# Reshaping a minibinder for anthranilate synthase component II

The target was anthranilate synthase component II (glutamine amidotransferase) from Pseudomonadota.

Target sequence: MIYIIDHHDSFTQNVVHQFQNFDEVVCTNFNEINQNKLKKADIIVFSPGPGAPKDYPISSEIYKKFKGKKKIIGICLGFQQILHCENGKIVEQKKIYHGFQSKIKVTSKNSLFKKNSQFTVGRYHSLKLKEPFAAKNFEITMRCAISNTAMTIENNKEKIFGFQFHPESFLTENGNLLIKKILSA

Starting binder sequence: MHELYRILDQFKYEAYREYDREGSADAFRESRDRSLEAFLRENPDDPEYQRIARERFYPYMERLERELRQ

Structure prediction before any mutation:
């Protein structure tokens, strides 16, 4: 069972239905967490949403409680939430992406994905990870081919994965393949 | 072009919302058709918009509809 924490995202149903292709999904708002179902979940997903990680302390608490105990996936805001909890800085970027496609490239041989593979992905974000960034067992594994912006984070030891882009978007080519890969890890 | 892509993702979201509300893949399809029909009518002279909507988005949404019917 997959538990999705909804941060009032404009596209939450797109995220829900993408994960429903692979497993049973429970989705609740961050203010209405079902503790019993959360405890039973094998996988926690932090959804996209408005604002910044500091606006969602409940999600930070859930991340810290289940890190190393459950598989954790973060999308857009959720990617930033993971990094915030790992002492990364989330900052404004000069270019605001609102319905853009970017090519991204796998830059690490340690990724679940083959190094030098490329993907075309949809982006809806105004914030990004400030680098340098380092946290135990975490690696930035994909980057925007043009700006070099960090686009994925992987911790395969604790099964924590994050995408700055939107795998659920029409703009993301092979988004189901990307999700299937991290769900199988 | 990025405005078109955002609008198409919004149409997808709206179609899923109608599916969840009605419990029906027909509601998904009807939402898709309403949204795109209005959009294409309002943008009749843009061949790129027409091509993407008809050749990429419609087949994409048909695949999603089939998954809902299973």
């Amino acid at each position: 069972m997959i538990y999705i924490i909804d941060h009032h995202d404009s596209f939450t149903q797109n995220v829900v239905h993408q994960f429903q292709n692979f497993d049973e999904v429970v989705c609740t708002n961050f203010n209405e967490i079902n503790q019993n179902k959360l405890k039973k979940a094998d996988i926690i997903v932090f959804s996209p949403g408005p604002g910044a990680p500091k606006d969602y302390p409940i999600s930070s608490e859930i991340y810290k409680k289940f890190k190393g105990k459950k598989k954790i996936i973060g999308i857009c805001l959720g990617f930033q939430q993971i990094l915030h909890c790992e002492n990364g800085k989330i900052v404004e970027q000069k270019k605001i992406y609102h319905g853009f496609q970017s090519k991204i490239k796998v830059t690490s041989k340690n990724s679940l994905f083959k190094k030098n593979s490329q993907f075309t992905v949809g982006r809806y974000h105004s914030l990004k990870l400030k680098e340098p960034f380092a946290a135990k067992n975490f690696e930035i594994t994909m980057r925007c081919a043009i700006s070099n912006t960090a686009m994925t984070i992987e911790n395969n030891k604790e099964k924590i994965f994050g995408f700055q882009f939107h795998p659920e978007s029409f703009l993301t080519e092979n988004g189901n393949l990307l999700i299937k890969k991290i769900l199988s890890a | 072009m990025h405005e078109l892509y955002r609008i198409l993702d919004q149409f997808k979201y709206e179609a899923y919302r109608e599916y969840d509300r009605e419990g029906s893949a027909d509601a998904f399809r009807e939402s898709r058709d309403r949204s795109l029909e209005a959009f294409l009518r309002e943008n009749p002279d843009d061949p790129e918009y027409q091509r993407i909507a008809r050749e990429r988005f419609y087949p994409y949404m048909e695949r999603l509809e089939r998954e809902l019917r299973q």

All structures and binding outcomes here came from computation, not measurement.

## The binder's first helix

The first design carried Tyr13Asn, which the calculation strongly favored. The tyrosine had rested against target Phe11 and Gln13, with its main chain hydrogen-bonded to Asn14. Asparagine kept these contacts and added hydrogen bonds to the target backbone at Ser10, Gln13 and Asn14. A short amide probably suited this spot because it could pair with exposed peptide groups. This design became the reference.

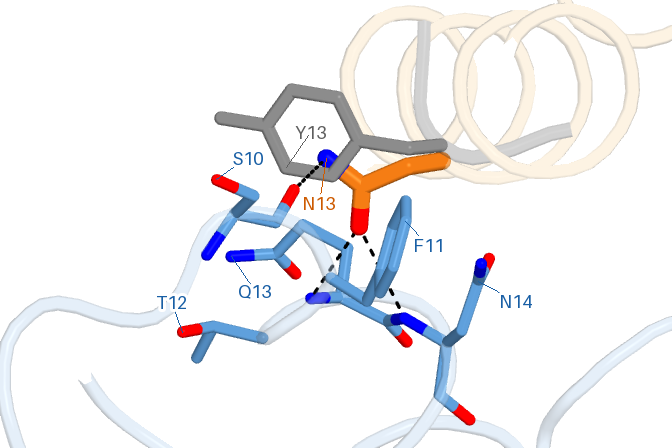
Tyr13Asn beside target Ser10 through Asn14, with the old side chain gray, the new one orange and target residues blue. These views use one predicted model apiece and draw its polar contacts as dashes; the discussion ignores those that don't recur across predictions.

His2Gln and Arg6Phe came together and were favored. Gln2 stayed against target Gly99 and Phe100 and gained a hydrogen bond to the His98 backbone. Phe6 gave up the arginine's hydrogen bond to His98 but packed among target Phe11, His98 and Tyr124, a plausible home for an aromatic ring. Either swap could have been responsible, and both joined the reference.

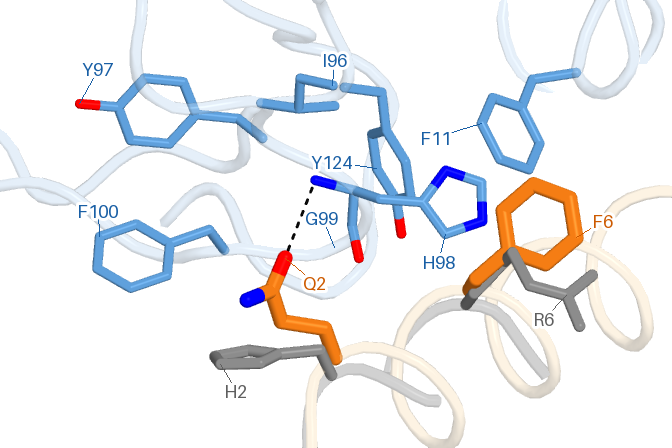
His2Gln and Arg6Phe with target Phe11, Ile96 through Phe100, and Tyr124.

The calculation was indifferent to Glu3Lys. The glutamate had only grazed target His98 and the lysine made no lasting contact, so charge here seemed to matter little. The reference kept Glu3.

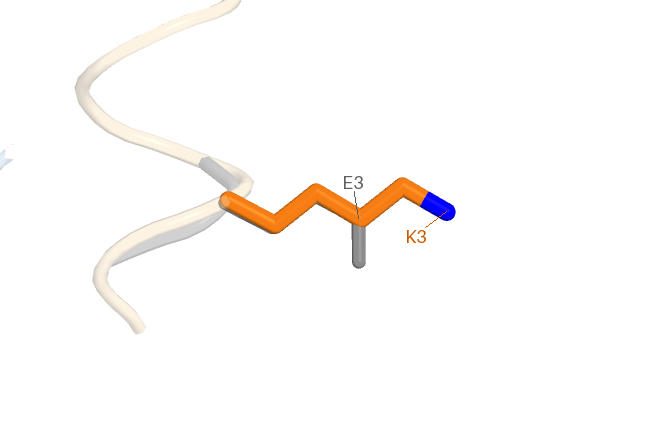
Glu3Lys, with no target residue near enough to draw.

## Around target Phe170 and His17

Tyr60Trp, in the binder's third helix, was strongly disfavored. Both rings packed against target Phe170, but binder Gln2 lost its hydrogen bond to the His98 backbone. The larger indole may have shifted the binder, though the contacts did not fully explain the penalty.

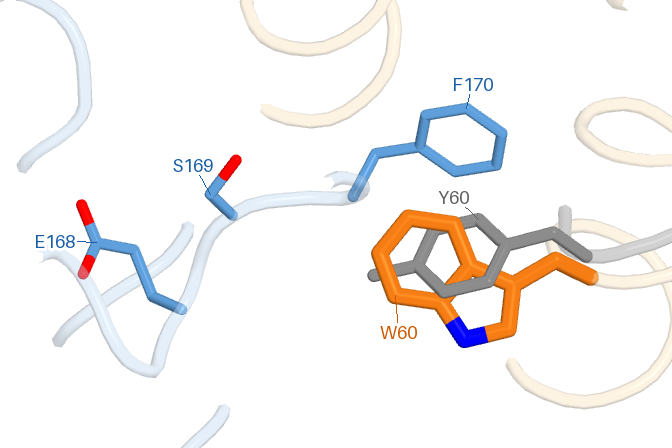
Tyr60Trp near target Glu168, Ser169 and Phe170.

The pair Tyr16Glu and Asp20Met was also heavily disfavored, and the binder could not be placed reliably. Tyr16 had covered target Gln13, Asn14 and His17, while Asp20 had hydrogen-bonded to His17. Glutamate lacked the broad ring and methionine the carboxylate, and either loss could have mattered.

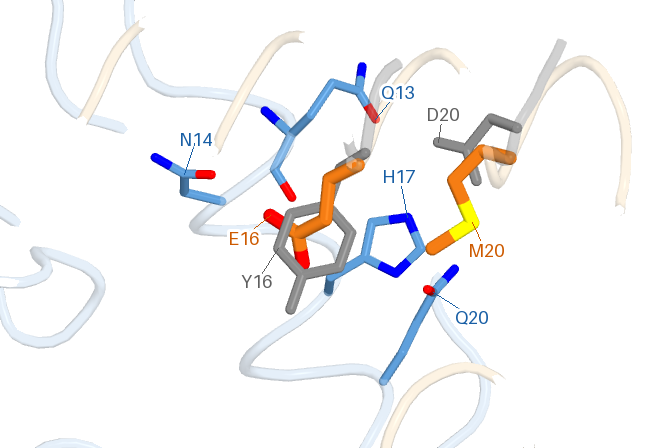
Tyr16Glu and Asp20Met, laid onto the earlier pose, with target Gln13, Asn14, His17 and Gln20.

## Along target Ser10 to Asn14

A design with Gln2Arg, Leu4Ile, Phe6Arg and Asn13Tyr was strongly disfavored and had no dependable pose. Leu4 had made no regular target contact. The other swaps removed Gln2, Phe6 and Asn13, whose hydrogen bonds and aromatic packing had accompanied the earlier gains, so their combined loss was the likely cause.

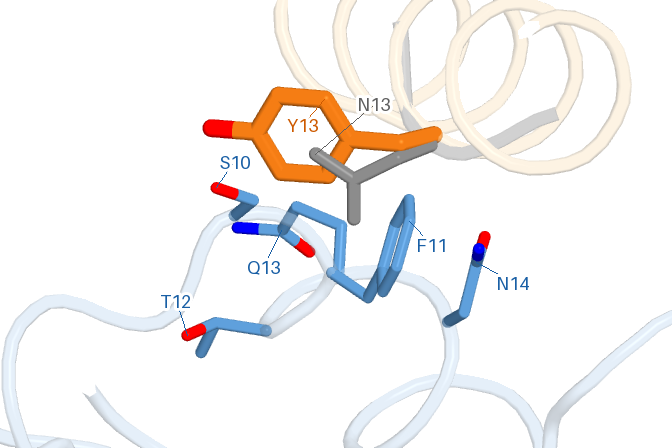
Asn13Tyr beside target Ser10 through Asn14.

The calculation disfavored Gln2Glu, Phe6Tyr, Asn13Ser and Phe39Leu by a wide margin. Glu2 kept its packing but, lacking an amide donor, lost the bond to the target's His98 backbone. Tyr6 kept the aromatic contacts and added a hydrogen bond to target Ser10, while position 39 stayed off the interface. Ser13 still bonded to the Ser10 backbone but lost the asparagine's bonds to the backbone of Thr12, Gln13 and Asn14. Thinner hydrogen bonding was a plausible cause, although no swap was isolated.

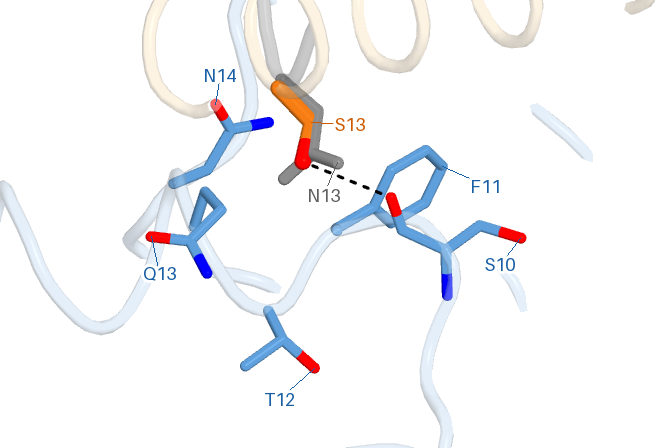
Asn13Ser beside target Ser10 through Asn14.

## Around target Tyr124 and Ser169

Asp9Tyr on its own was strongly disfavored. The aspartate had hydrogen-bonded to target Tyr124, Ser169 and the backbone of Phe170. Tyrosine packed more widely and bonded to His166 and Glu168 instead, while binder Gln2 and Tyr5 lost contacts with His98 and Tyr124, respectively. The extra packing apparently could not replace a compact carboxylate among hydrogen-bond donors.

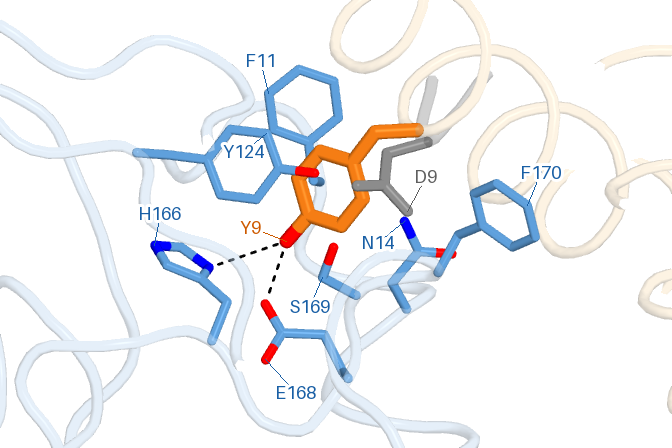
Asp9Tyr among target Phe11, Asn14, Tyr124, His166 and Glu168 through Phe170.

With Asp9Lys, the design was again sharply disfavored, this time without a credible pose. Lysine was longer, positively charged and unable to accept the aspartate's hydrogen bonds, which again pointed to a need for the carboxylate.

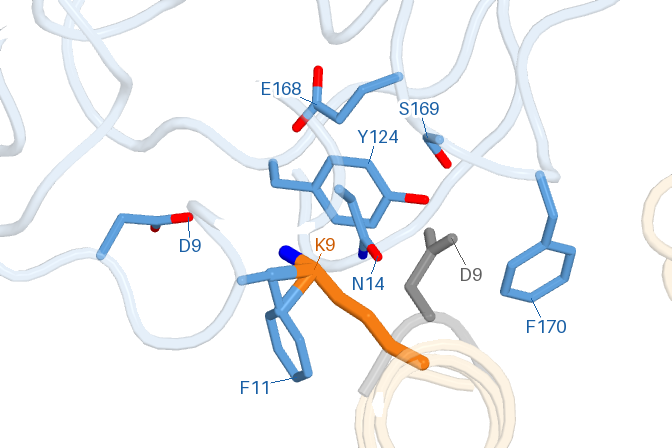
Asp9Lys with target Asp9, Phe11, Asn14, Tyr124 and Glu168 through Phe170.

Combining Phe6Ser, Asp9Ala, Asn13Arg and Tyr60Val gave a strongly disfavored design whose placement was uncertain. It removed the rings that had met target Phe11 and Phe170, along with the Asp9 and Asn13 side chains and their hydrogen bonds. No one loss could be singled out.

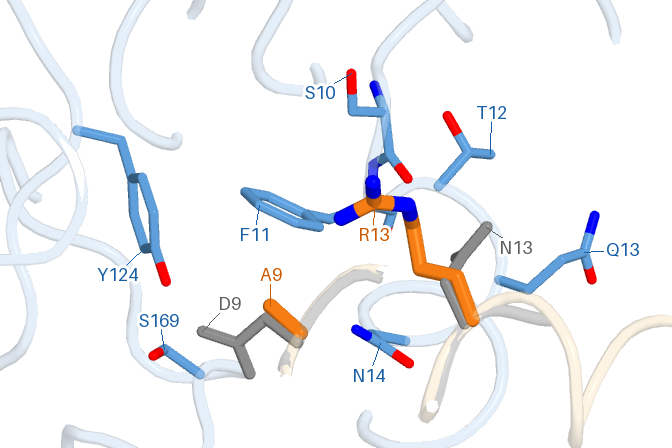
Asp9Ala and Asn13Arg, laid onto the earlier pose, with target Ser10 through Asn14, Tyr124 and Ser169.

Gln2Trp, Leu8Met, Asp9Ser and Leu68Gln were heavily disfavored as a group, leaving no trustworthy pose. Gln2 had bonded to the target's His98 backbone, Leu8 had leaned on Phe170, and Leu68 had only brushed His17. Serine probably could not reproduce the Asp9 network, but the other swaps may have contributed.

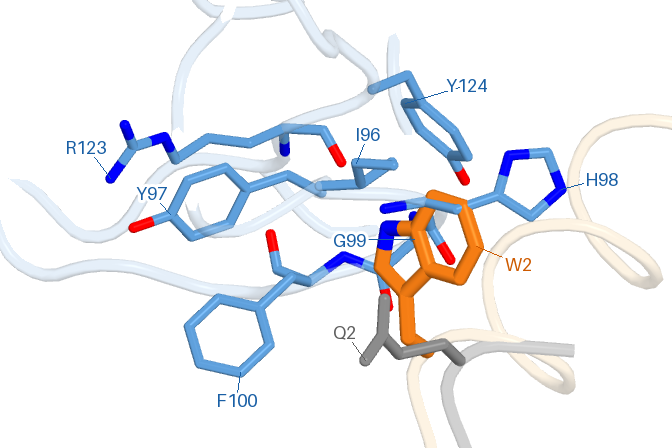
Gln2Trp, laid onto the earlier pose, with target Ile96 through Phe100, Arg123 and Tyr124.

## The His17 edge and the binder's scaffold

The calculation disfavored Asp20Arg. The aspartate had packed against and hydrogen-bonded to target His17, whereas arginine bonded to Gln13. Binder Arg17 gained packing on Gln13, but Tyr19 left His17, Asn13 lost packing on Asn14, and Gln2 lost its bond to His98. A short acid seemed a better partner for the histidine than a long cation.

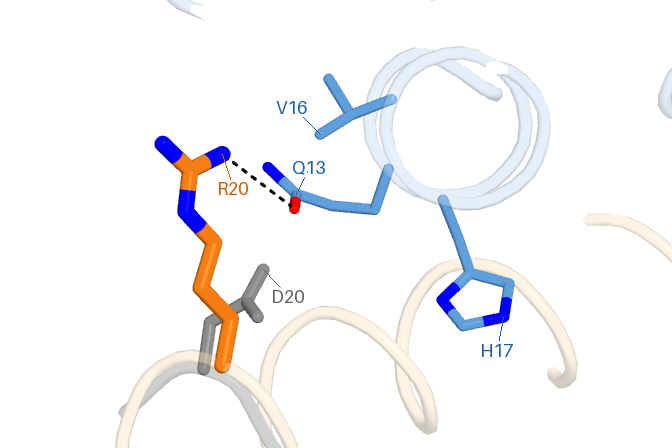
Asp20Arg near target Gln13, Val16 and His17.

Ile7Thr, Arg32Met, Leu36Ile and Asp46Lys were favored together. None of these positions held a stable target contact before or after, so the contacts offered no explanation. An effect on the binder's own fold was possible, but could not be assigned to any one swap. All four were carried into the reference.

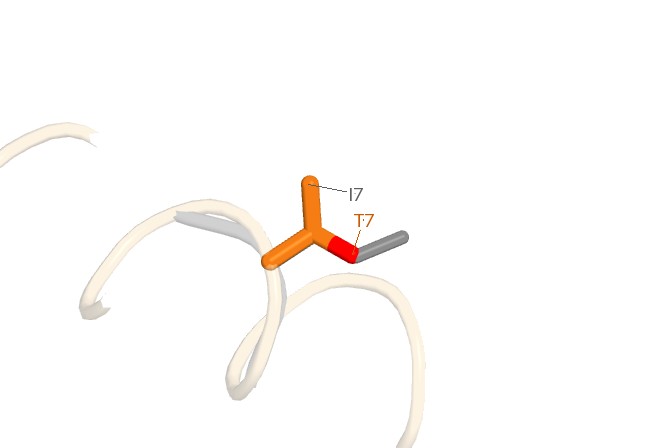
Ile7Thr, with no target residue close enough to show.

The single swap Leu68Asn was strongly disfavored. The leucine had just skimmed target His17, and the asparagine made no persistent contact. So small a change at the interface hardly explained the result, and the polar side chain may instead have disturbed the binder's third helix.

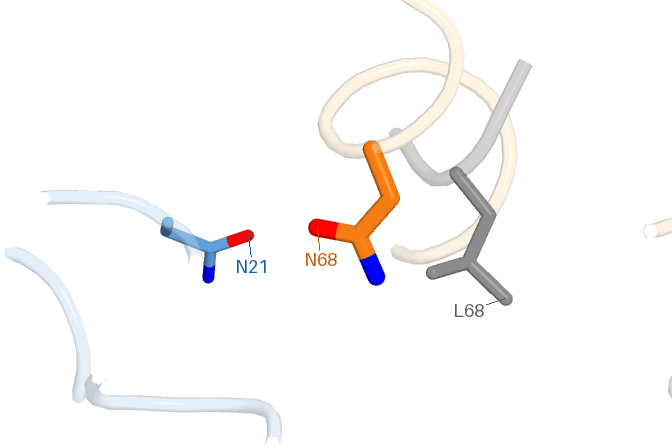
Leu68Asn near target Asn21, with the old binder laid onto the new pose.

## The loop from target Glu168 to Leu171

Gln2Val, Leu8Lys, Asp9Met and Lys12His made a design that was heavily disfavored and could not be positioned with confidence. Lys12 had packed on target Asn14 and bonded to the Glu168 backbone, which a shorter histidine might not reach. Valine and methionine removed the polar groups of Gln2 and Asp9, and Lys8 put a charge where leucine had met Phe170. Any of these could have hurt.

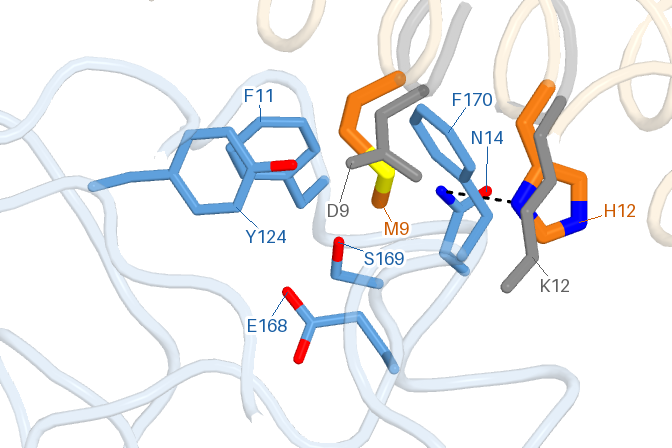
Asp9Met and Lys12His with target Phe11, Asn14, Tyr124 and Glu168 through Phe170.

The calculation also strongly disfavored Gln2Thr, Phe6Trp, Asp9Met and Lys12Arg, and gave no reliable pose. Position 6 stayed aromatic and position 12 positive, but position 2 was shortened and the carboxylate that had bound target Tyr124 and Ser169 was gone. Losing Asp9 might have been enough, so little could be concluded about the other swaps.

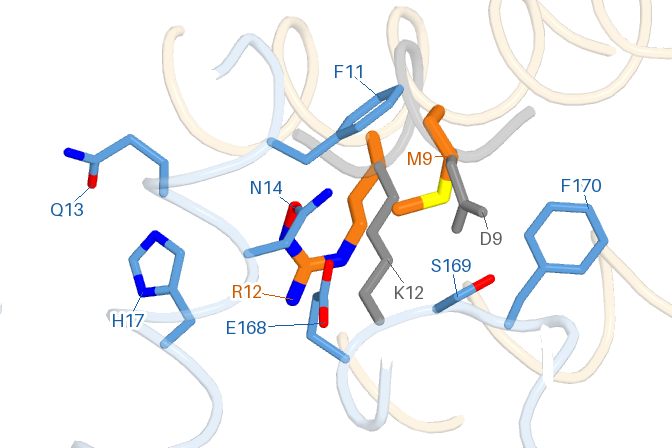
Asp9Met and Lys12Arg with target Phe11, Gln13, Asn14, His17 and Glu168 through Phe170.

Tyr19Arg with Tyr60Thr was disfavored by a large margin. The tyrosines had packed on target His17 and Phe170, respectively, and their replacements scarcely reached those residues. Binder Arg56 also left Phe170 and bonded to target Gln101, while Asp9 gained packing on Tyr124 and Phe170. The lost aromatic cover probably outweighed those gains, though the two swaps could not be separated.

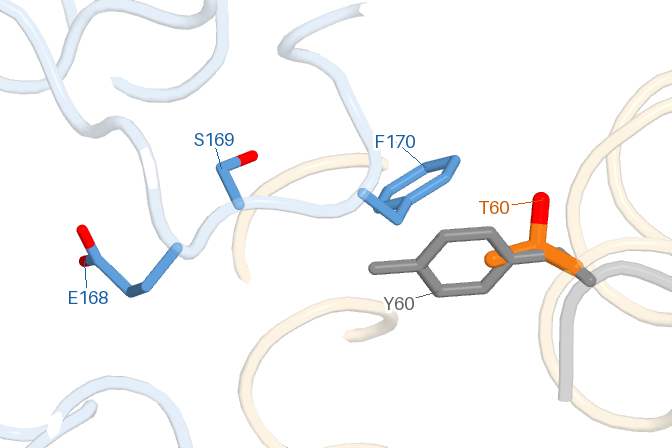
Tyr60Thr near target Glu168, Ser169 and Phe170.

Leu8Lys, Lys12Tyr, Phe57Trp and Leu68Met were strongly disfavored, with no convincing pose even though Asp9 remained. Leu8 and Phe57 had both packed on target Phe170, Lys12 had bonded to the Glu168 backbone, and Leu68 had lain at the fringe by His17. New charge and bulk around the target loop may have spoiled the fit.

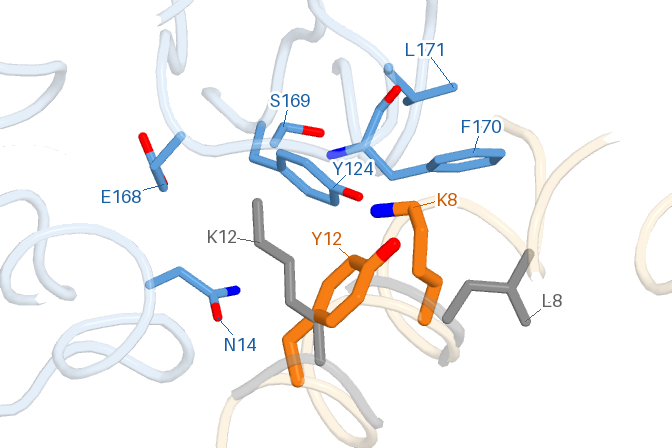
Lys12Tyr and Leu8Lys, laid onto the earlier pose, with target Asn14, Tyr124 and Glu168 through Leu171.

## What the predictions favor

The best design carried His2Gln, Arg6Phe, Ile7Thr, Tyr13Asn, Arg32Met, Leu36Ile and Asp46Lys. The calculation strongly favored it over the start and modelled its interface with confidence.

Final binder sequence: MQELYFTLDQFKNEAYREYDREGSADAFRESMDRSIEAFLRENPDKPEYQRIARERFYPYMERLERELRQ

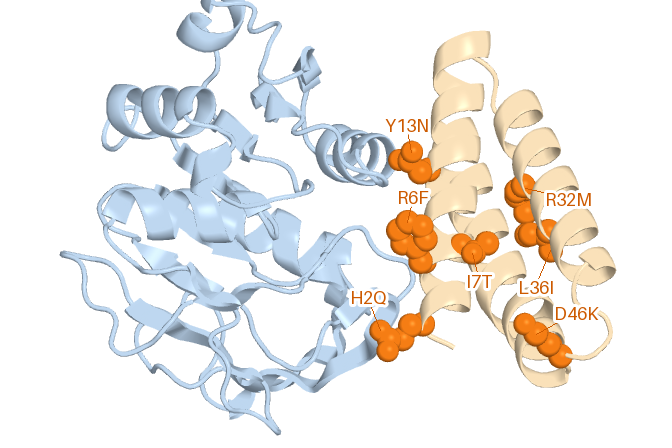
The final complex, with the target pale blue, the binder pale orange and side chains that differ from the start as orange spheres.

The predictions favored short polar side chains at the center of the binder's first helix: Asp9 for target Tyr124, Ser169 and the Phe170 backbone, and Asn13 for the backbone from Ser10 to Asn14. Single swaps supported both. Grouped swaps suggested an amide at position 2 for the target's His98 backbone, phenylalanine at 6 among Phe11, His98 and Tyr124, and lysine at 12 for the Glu168 backbone.

Around that center, the best design covered target Phe170 with binder Tyr5, Leu8, Arg56, Phe57 and Tyr60, and met target His17 with Tyr16, Tyr19 and Asp20, although most of these were never varied alone. The clearest things to avoid were a bulky or positive residue at binder position 9, tyrosine at 13, arginine at 20, tryptophan at 60 and asparagine in place of Leu68.